# Designing a minibinder for a translation elongation factor-like protein

The target is a translation elongation factor-like protein from unclassified Elusimicrobiota.

Target sequence: MTTKKDKNDANKKAGKPAGDLPRTPIADITPEQQIVGATFLGKVSHYFSHLHVFGVPLEAPLAVGDTIRVKGHTTDLTQKVEHMQVDHLSVQSAAPGETAAVQVADKVRPGDAVYKV

Starting binder: NEEEEFEKQSPIAKDLIQFFFYVVRTKLKRGKAKRKEVLYRFNRAVEKNKDRLSESDIRFLKRRAKRLV

A model of the two together, with the target as the first chain:
Amino acid sequence: MTTKKDKNDANKKAGKPAGDLPRTPIADITPEQQIVGATFLGKVSHYFSHLHVFGVPLEAPLAVGDTIRVKGHTTDLTQKVEHMQVDHLSVQSAAPGETAAVQVADKVRPGDAVYKV
Amino acid sequence: NEEEEFEKQSPIAKDLIQFFFYVVRTKLKRGKAKRKEVLYRFNRAVEKNKDRLSESDIRFLKRRAKRLV
């Protein structure tokens, strides 16, 4: 499943066909936007690099054990939610309207999109 | 001044107080918790990280957190 907004990494050169078959509109997918079937959780509001957490005001439910993908211009990571907090308390789940601080294995940047996959 | 004091602290202390400020603004503004509860949770977060904090960091964190609530 591909959106037209995702095309630009193939970069106008049509000489690199995807897969074994001819593909006309190939690079309409960026890594930042290609998450088929995923639920959008929100955007990273803050990254606390020395605490290894990022904050996300949630637009959909999130629980420990869910798998998330964080995508931005320079960011693409996928991980299981091993720990998260709401208001400095460790929680097992968080609801839309809450801001979760989610433990993350690598750097993310404010504005990166967060998906439940 | 307050900005100079903040800048002297270790990076993890800066992260802790900035995360606390965010919690205070979102929690207290929405009436979801009492000031004493928020401060207690923060003090526990400081203890959890104390191996990475200097004595100066700890004094700063406790004083600044009380002022913010």
């Amino acid at each position: 499943m591909t959106t037209k907004k995702d095309k630009n990494d193939a970069n106008k050169k049509a000489g690199k066909p995807a897969g074994d078959l001819p593909r006309t509109p190939i690079a309409d997918i960026t890594p930042e936007q290609q998450i088929v079937g995923a639920t959008f959780l929100g955007k990273v509001s803050h990254y606390f690099s020395h605490l290894h957490v990022f904050g996300v005001p949630l637009e959909a439910p999130l629980a420990v054990g869910d798998t998330i993908r964080v995508k931005g211009h320079t960011t693409d990571l996928t991980q299981k939610v091993e720990h998260m907090q709401v208001d400095h308390l460790s929680v097992q789940s968080a609801a839309p309207g809450e801001t979760a601080a989610v433990q993350v294995a690598d750097k993310v940047r404010p504005g990166d999109a967060v998906y439940k996959v | 001044n307050e900005e100079e004091e903040f800048e002297k602290q270790s990076p993890i202390a800066k992260d802790l107080i900035q995360f606390f400020f965010y919690v205070v603004r979102t929690k207290l503004k929405r009436g979801k918790a009492k000031r004493k509860e928020v401060l207690y949770r923060f003090n526990r977060a400081v203890e959890k990280n104390k191996d990475r904090l200097s004595e100066s960091d700890i004094r700063f964190l406790k004083r600044r957190a009380k002022r913010l609530v």

All structures and mutation effects described here are computed predictions, not measurements.

## 1. Positions 15, 19 and 22

What is Asp15→Tyr/Phe19→Met/Tyr22→Leu in the binder likely to do to binding? Likely diminish it greatly. In the parent (the best design so far), all three sit on helix 2. Asp15 hydrogen-bonds to the target backbone at Ser49 and His50, Phe19 lies against target Phe48, Leu51, His88 and Ala101, and Tyr22 bonds to target Thr99. The variant has no reliable pose, so we cannot say which replacement hurts.

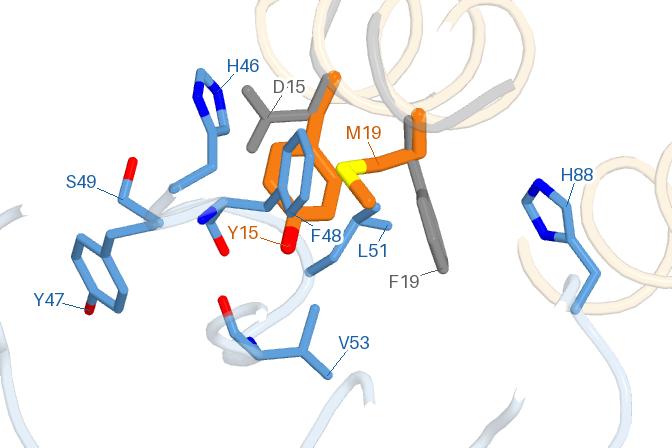
Asp15→Tyr/Phe19→Met laid onto the parent's pose near target Phe48, Ser49, Leu51 and His88, with old side chains gray, new ones orange and target residues blue. These views use one predicted model apiece and draw its polar contacts as dashes; the text goes by what most predictions agree on, which may be fewer bonds.

## 2. Positions 16, 18 and 41

Any binding benefit from Leu16→Arg/Gln18→Asp/Arg41→Pro? None; it is a predicted liability. The parent's Leu16 rests on target Leu51, Gln18 grazes target Phe48, and Arg41 meets target Leu89. A charge at a greasy contact or a proline in helix 3 could each do harm, but without a trustworthy pose these remain guesses.

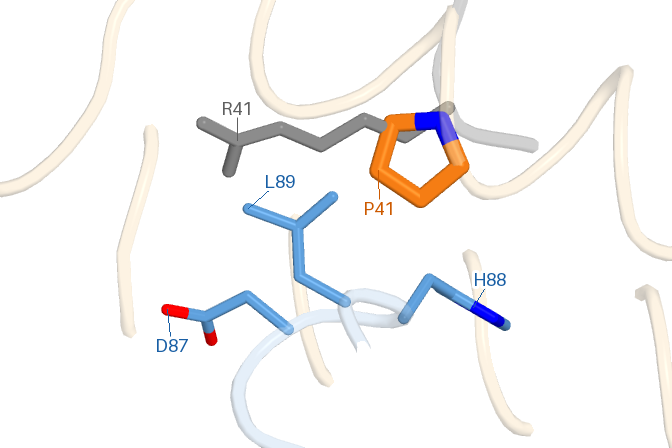
Arg41→Pro laid onto the parent's pose beside target Asp87, His88 and Leu89.

## 3. Position 15

Is Asp15→Glu a help, a hindrance or neither? A help, by prediction. Glutamate keeps aspartate's bonds to the target backbone at Ser49 and His50, adds one at Leu51, and reaches the Ser49 and His50 side chains. Its extra methylene probably lets the carboxylate engage more of this loop's hydrogen-bond donors. This variant becomes the parent.

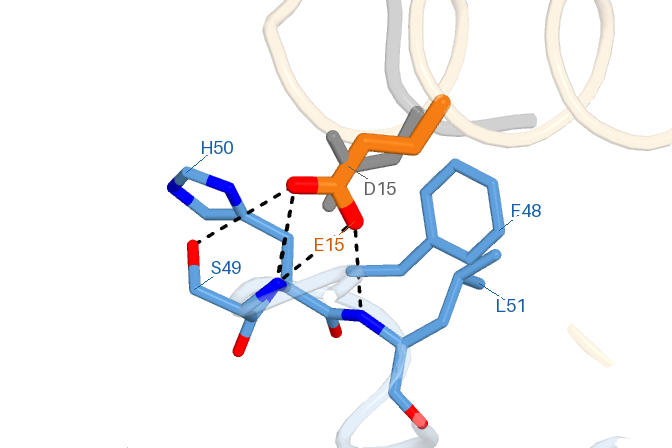
Asp15→Glu with target Phe48, Ser49, His50 and Leu51.

## 4. Positions 15, 23 and 49

True or false: Glu15→Asp/Val23→Thr/Asn49→Tyr strengthens binding. False; predicted binding gets much weaker. Asp15 gives up glutamate's extra bonds, Thr23 only brushes target Asp87 where valine sat against it, and binder Tyr22 loses target Thr99. Tyr49 does settle onto target Leu51, so the combined loss need not count against every mutation.

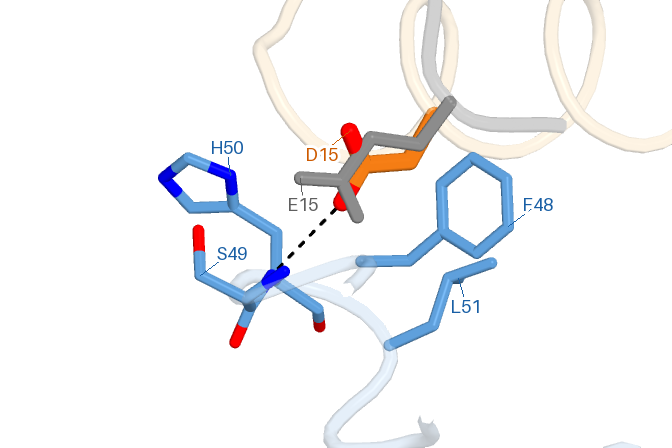
Glu15→Asp with target Phe48, Ser49, His50 and Leu51.

## 5. Positions 15, 38 and 41

How does Glu15→Asp/Val38→Ile/Arg41→Asn affect the bound state? The modelled complex is stabilised. On helix 3, Ile38 reaches target Asp87, which valine did not. Asn41 trades arginine's salt bridge to Asp87 and contact with target Leu89 for a bond to the Asp87 backbone and packing against target His88. Asp15 this time retains a bond to the target's His50 side chain. Closer contact with the Asp87–His88 loop may explain the gain, and all three mutations carry forward.

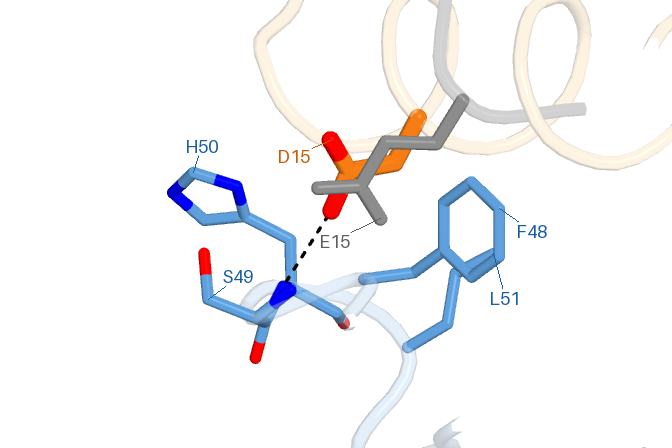
Glu15→Asp beside target Phe48 and the Ser49–Leu51 loop.

## 6. Positions 11, 16 and 20

What should we expect of Pro11→Ile/Leu16→Met/Phe20→Tyr? Likely far weaker binding. The parent's Pro11 and Leu16 cover target His50 and Leu51, while Phe20 skims target His88. No dependable pose emerges, so the cause is unresolved.

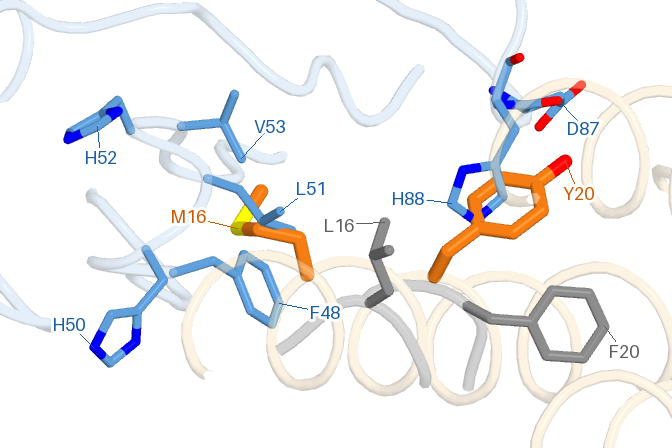
Leu16→Met/Phe20→Tyr laid onto the parent's pose near target His50, Leu51 and His88.

## 7. Position 18

Does Gln18→Arg bring any benefit? No predicted benefit, and no harm. Arginine lies along target Phe48, which glutamine hardly reached, but this added contact apparently counts for little. The parent keeps Gln18.

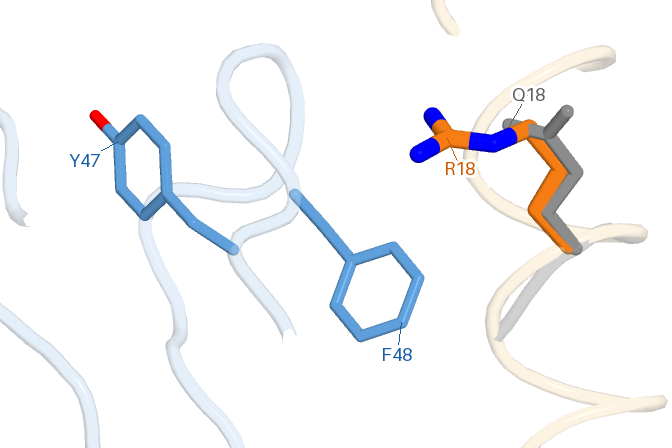
Gln18→Arg with target Tyr47 and Phe48.

## 8. Positions 12, 19 and 38

Your verdict on Ile12→Val/Phe19→Trp/Ile38→Val? Neither help nor hindrance, as modelled. Trp19 meets the same target residues as phenylalanine, and position 12 stays marginal. Val38 no longer reaches target Asp87, and the pose shifts, costing binder Lys34 its salt bridge there while restoring Tyr22's bond to target Thr99. Gains and losses may cancel, and the parent stays.

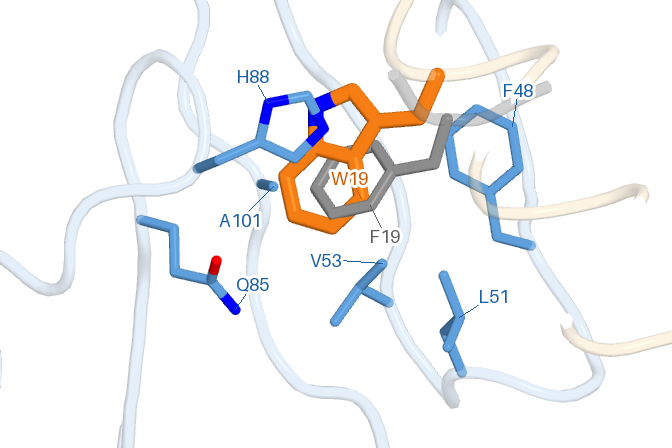
Phe19→Trp among target Phe48, Leu51, Gln85, His88 and Ala101.

## 9. Position 18

True or false: Gln18→Glu improves binding. False; it is predicted to weaken sharply. Both side chains only graze target Phe48, so local contacts do not explain it. Farther away, binder Lys34 and Ile38 lose target Asp87, and Val23 loses target His88. Since arginine was tolerated, the negative charge may be what unsettles the complex.

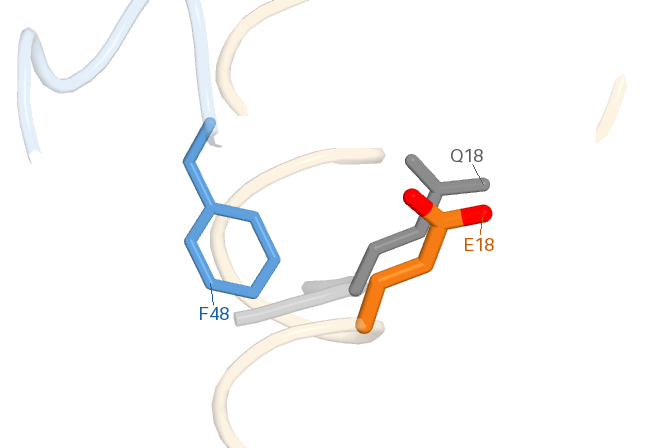
Gln18→Glu beside target Phe48.

## 10. Positions 18, 41 and 42

What becomes of the bound state with Gln18→Ile/Asn41→Gly/Phe42→Tyr? It is strongly destabilised in the prediction. Ile18 gains contact with target Phe48, but Gly41 lacks asparagine's bond to the target's Asp87 backbone, and positions 41 and 42 both slip from target His88. Binder Lys34 and Ile38 also lose Asp87. Helix 3 seems to loosen, perhaps partly because glycine favours helices poorly.

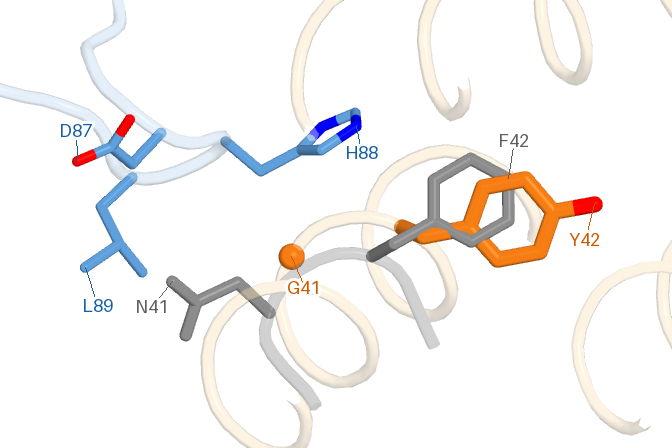
Asn41→Gly/Phe42→Tyr with target Asp87, His88 and Leu89.

## 11. Position 22

What is Tyr22→Trp likely to do? Likely nothing. Both rings bond to target Ser45 and lie across target His46, Phe48, Gly55 and Thr99. Tryptophan adds a bond to His46, yet either aromatic seems to serve, and Tyr22 stays.

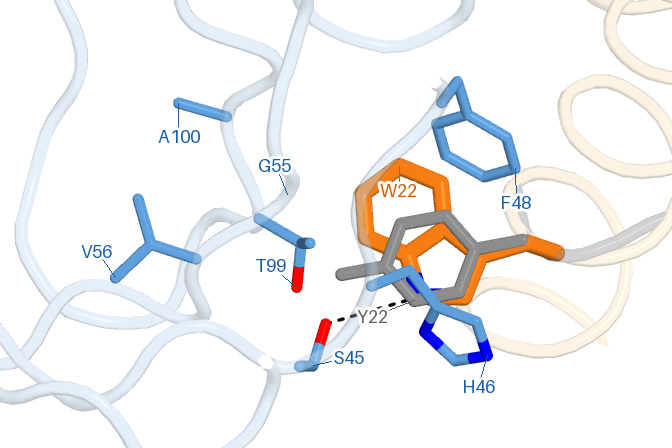
Tyr22→Trp near target Ser45, His46, Phe48 and Thr99, with the parent laid onto the variant's pose.

## 12. Position 34

Anything to gain from Lys34→Gly? No, it is a computed liability. Lysine on helix 3 forms a salt bridge with target Asp87, whereas glycine makes no lasting contact. This single mutation suggests the charge pair matters, although added helix flexibility could contribute.

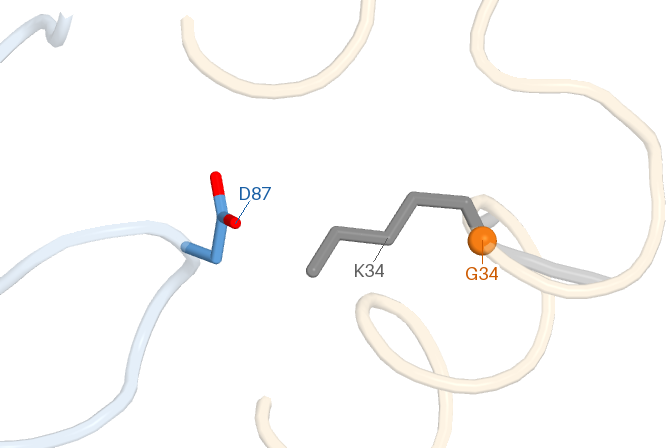
Lys34→Gly with target Asp87.

## 13. Position 49

Help, hindrance or neither: Asn49→Tyr? A predicted help. Asparagine on helix 3 had no stable contact, while tyrosine reaches target Leu51, probably covering more of its hydrophobic surface. Tested alone, a mutation from the much weaker variant 4 thus comes out favourable, and it joins the parent.

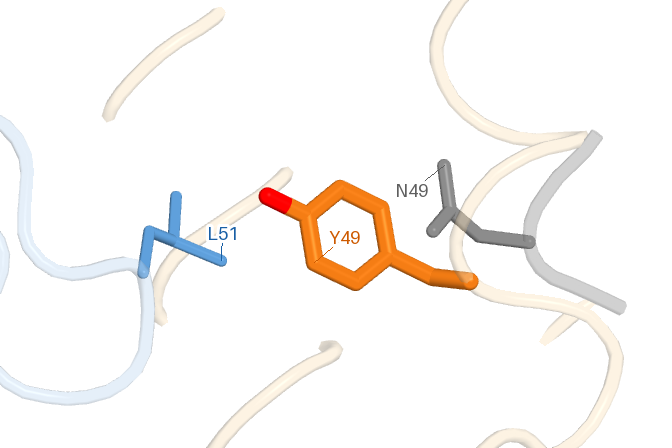
Asn49→Tyr with target Leu51.

## 14. Positions 22, 42 and 49

True or false: Tyr22→Ala/Phe42→Ser/Tyr49→Asn tightens binding. False; modelled binding falls steeply. Three aromatic rings go at once. Ala22 keeps only target His46 from tyrosine's broad footprint, Ser42 scarcely reaches target His88, and Asn49 just skims target Leu51. Binder Lys34 and Ile38 lose target Asp87 too. Lost packing is the probable cause, though only position 49 has been tested alone with these side chains.

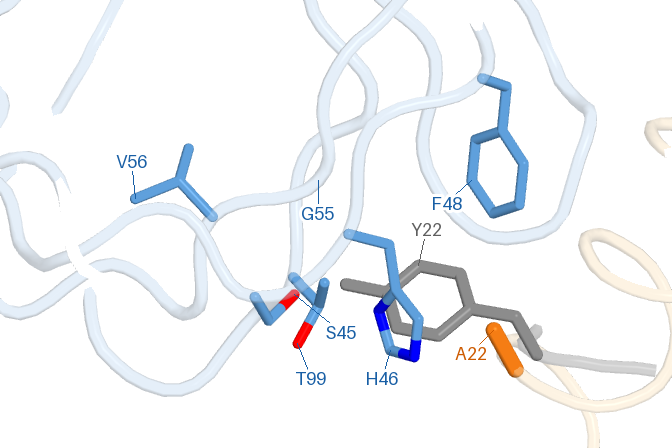
Tyr22→Ala near target Ser45, His46, Phe48, Gly55 and Thr99.

## 15. Positions 19, 23 and 40

How would you characterise the impact of Phe19→Trp/Val23→Thr/Tyr40→Arg? The computed bound state is stabilised. Trp19 keeps phenylalanine's contacts and extends to target Val53. Thr23 retains valine's packing on target Asp87 and His88 while its hydroxyl bonds to His88. Position 40 has no steady target contact either way, and binder Tyr22 loses target Ser45, Gly55 and Thr99.

Trp19 and Thr23 each appeared earlier in variants that brought no gain, so their value may depend on their neighbours. All three mutations carry forward, with the credit undivided.

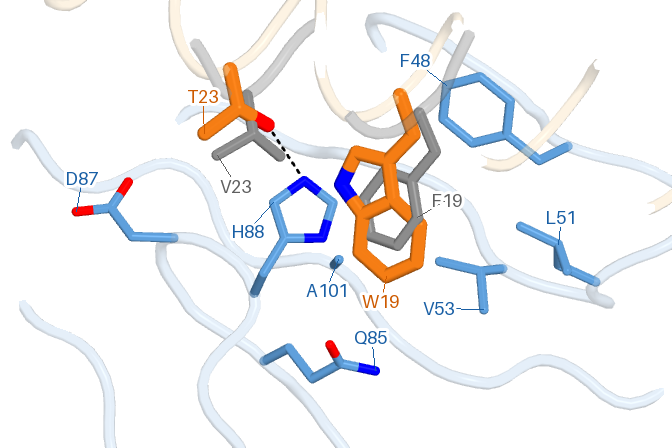
Phe19→Trp/Val23→Thr with target Phe48, Leu51, Val53, Asp87 and His88.

## 16. Positions 19, 34 and 45

What is the likely effect of Trp19→Phe/Lys34→Glu/Ala45→Thr? Likely a large loss of binding. Phe19 falls short of target Val53 and Gln85, and Glu34 replaces the salt bridge with a like charge near target Asp87, presumably repelling it. Thr45, like alanine, only brushes target His88, and now Gln85 as well.

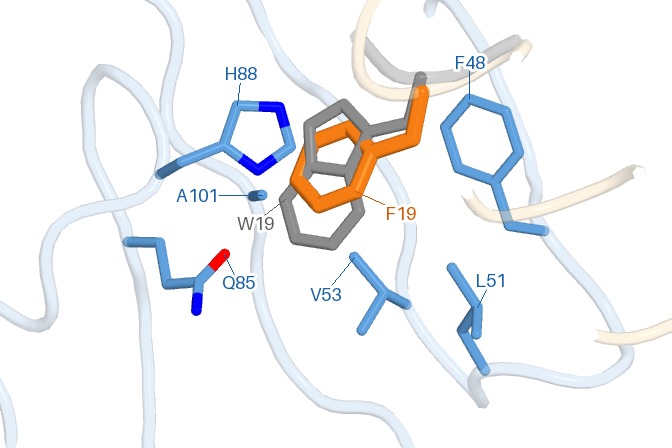
Trp19→Phe among target Phe48, Leu51, Val53, Gln85, His88 and Ala101.

## 17. Positions 19, 45 and 60

Any benefit from Trp19→Phe/Ala45→Thr/Phe60→Tyr? None; it is a severe predicted liability. Phe19 again loses target Val53 and Gln85, Thr45 remains marginal, and position 60 on helix 4 has no steady target contact before or after. Binder Lys34 is intact here, so charge reversal is not needed for a large loss. Suspicion falls on the shared Trp19→Phe/Ala45→Thr pair, which these variants cannot separate.

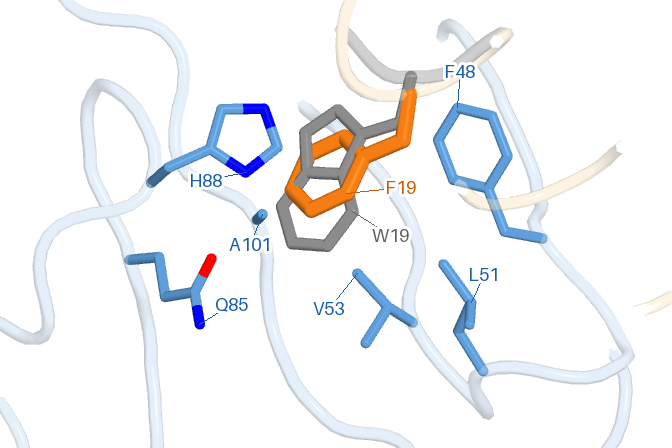
Trp19→Phe with target Phe48, Val53, Gln85 and His88.

## What this target wants

Variant 15 is the best overall, with a confidently modelled interface and far better predicted binding than the start. Its mutations from the starting binder are Phe19→Trp/Val23→Thr/Val38→Ile/Tyr40→Arg/Arg41→Asn/Asn49→Tyr.

Final binder: NEEEEFEKQSPIAKDLIQWFFYTVRTKLKRGKAKRKEILRNFNRAVEKYKDRLSESDIRFLKRRAKRLV

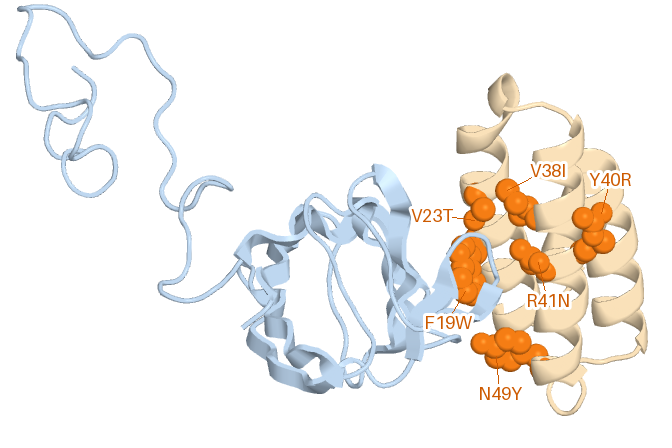
The final complex, with the target pale blue, the binder pale orange and side chains that differ from the start as orange spheres.

On binder helix 2, the predictions favour a large aromatic at 19, here tryptophan, spanning target Phe48, Leu51, Val53, Gln85, His88 and Ala101. They favour a carboxylate at 15 for the target's Ser49–His50 loop: glutamate wins in the starting context, while the final design uses aspartate. Position 22 accepts tyrosine or tryptophan against target His46 and Phe48. Pro11, Leu16 and Tyr49 cover target His50 and Leu51, with Tyr49 a predicted gain on its own.

Around target Asp87 and His88, the favoured design offers positive charges from Lys27 and Lys34, hydrogen bonds from Thr23 and Asn41, and packing from Phe20, Ile38 and Phe42. Binder Lys48 adds a bond to target Ser90.

The predictions disfavour glutamate at binder position 18 and glycine at 34. On the weaker evidence of combined mutations, they also argue against a negative charge near target Asp87, proline or glycine at 41, stripping out the interface's aromatic rings, and pairing Phe19 with Thr45.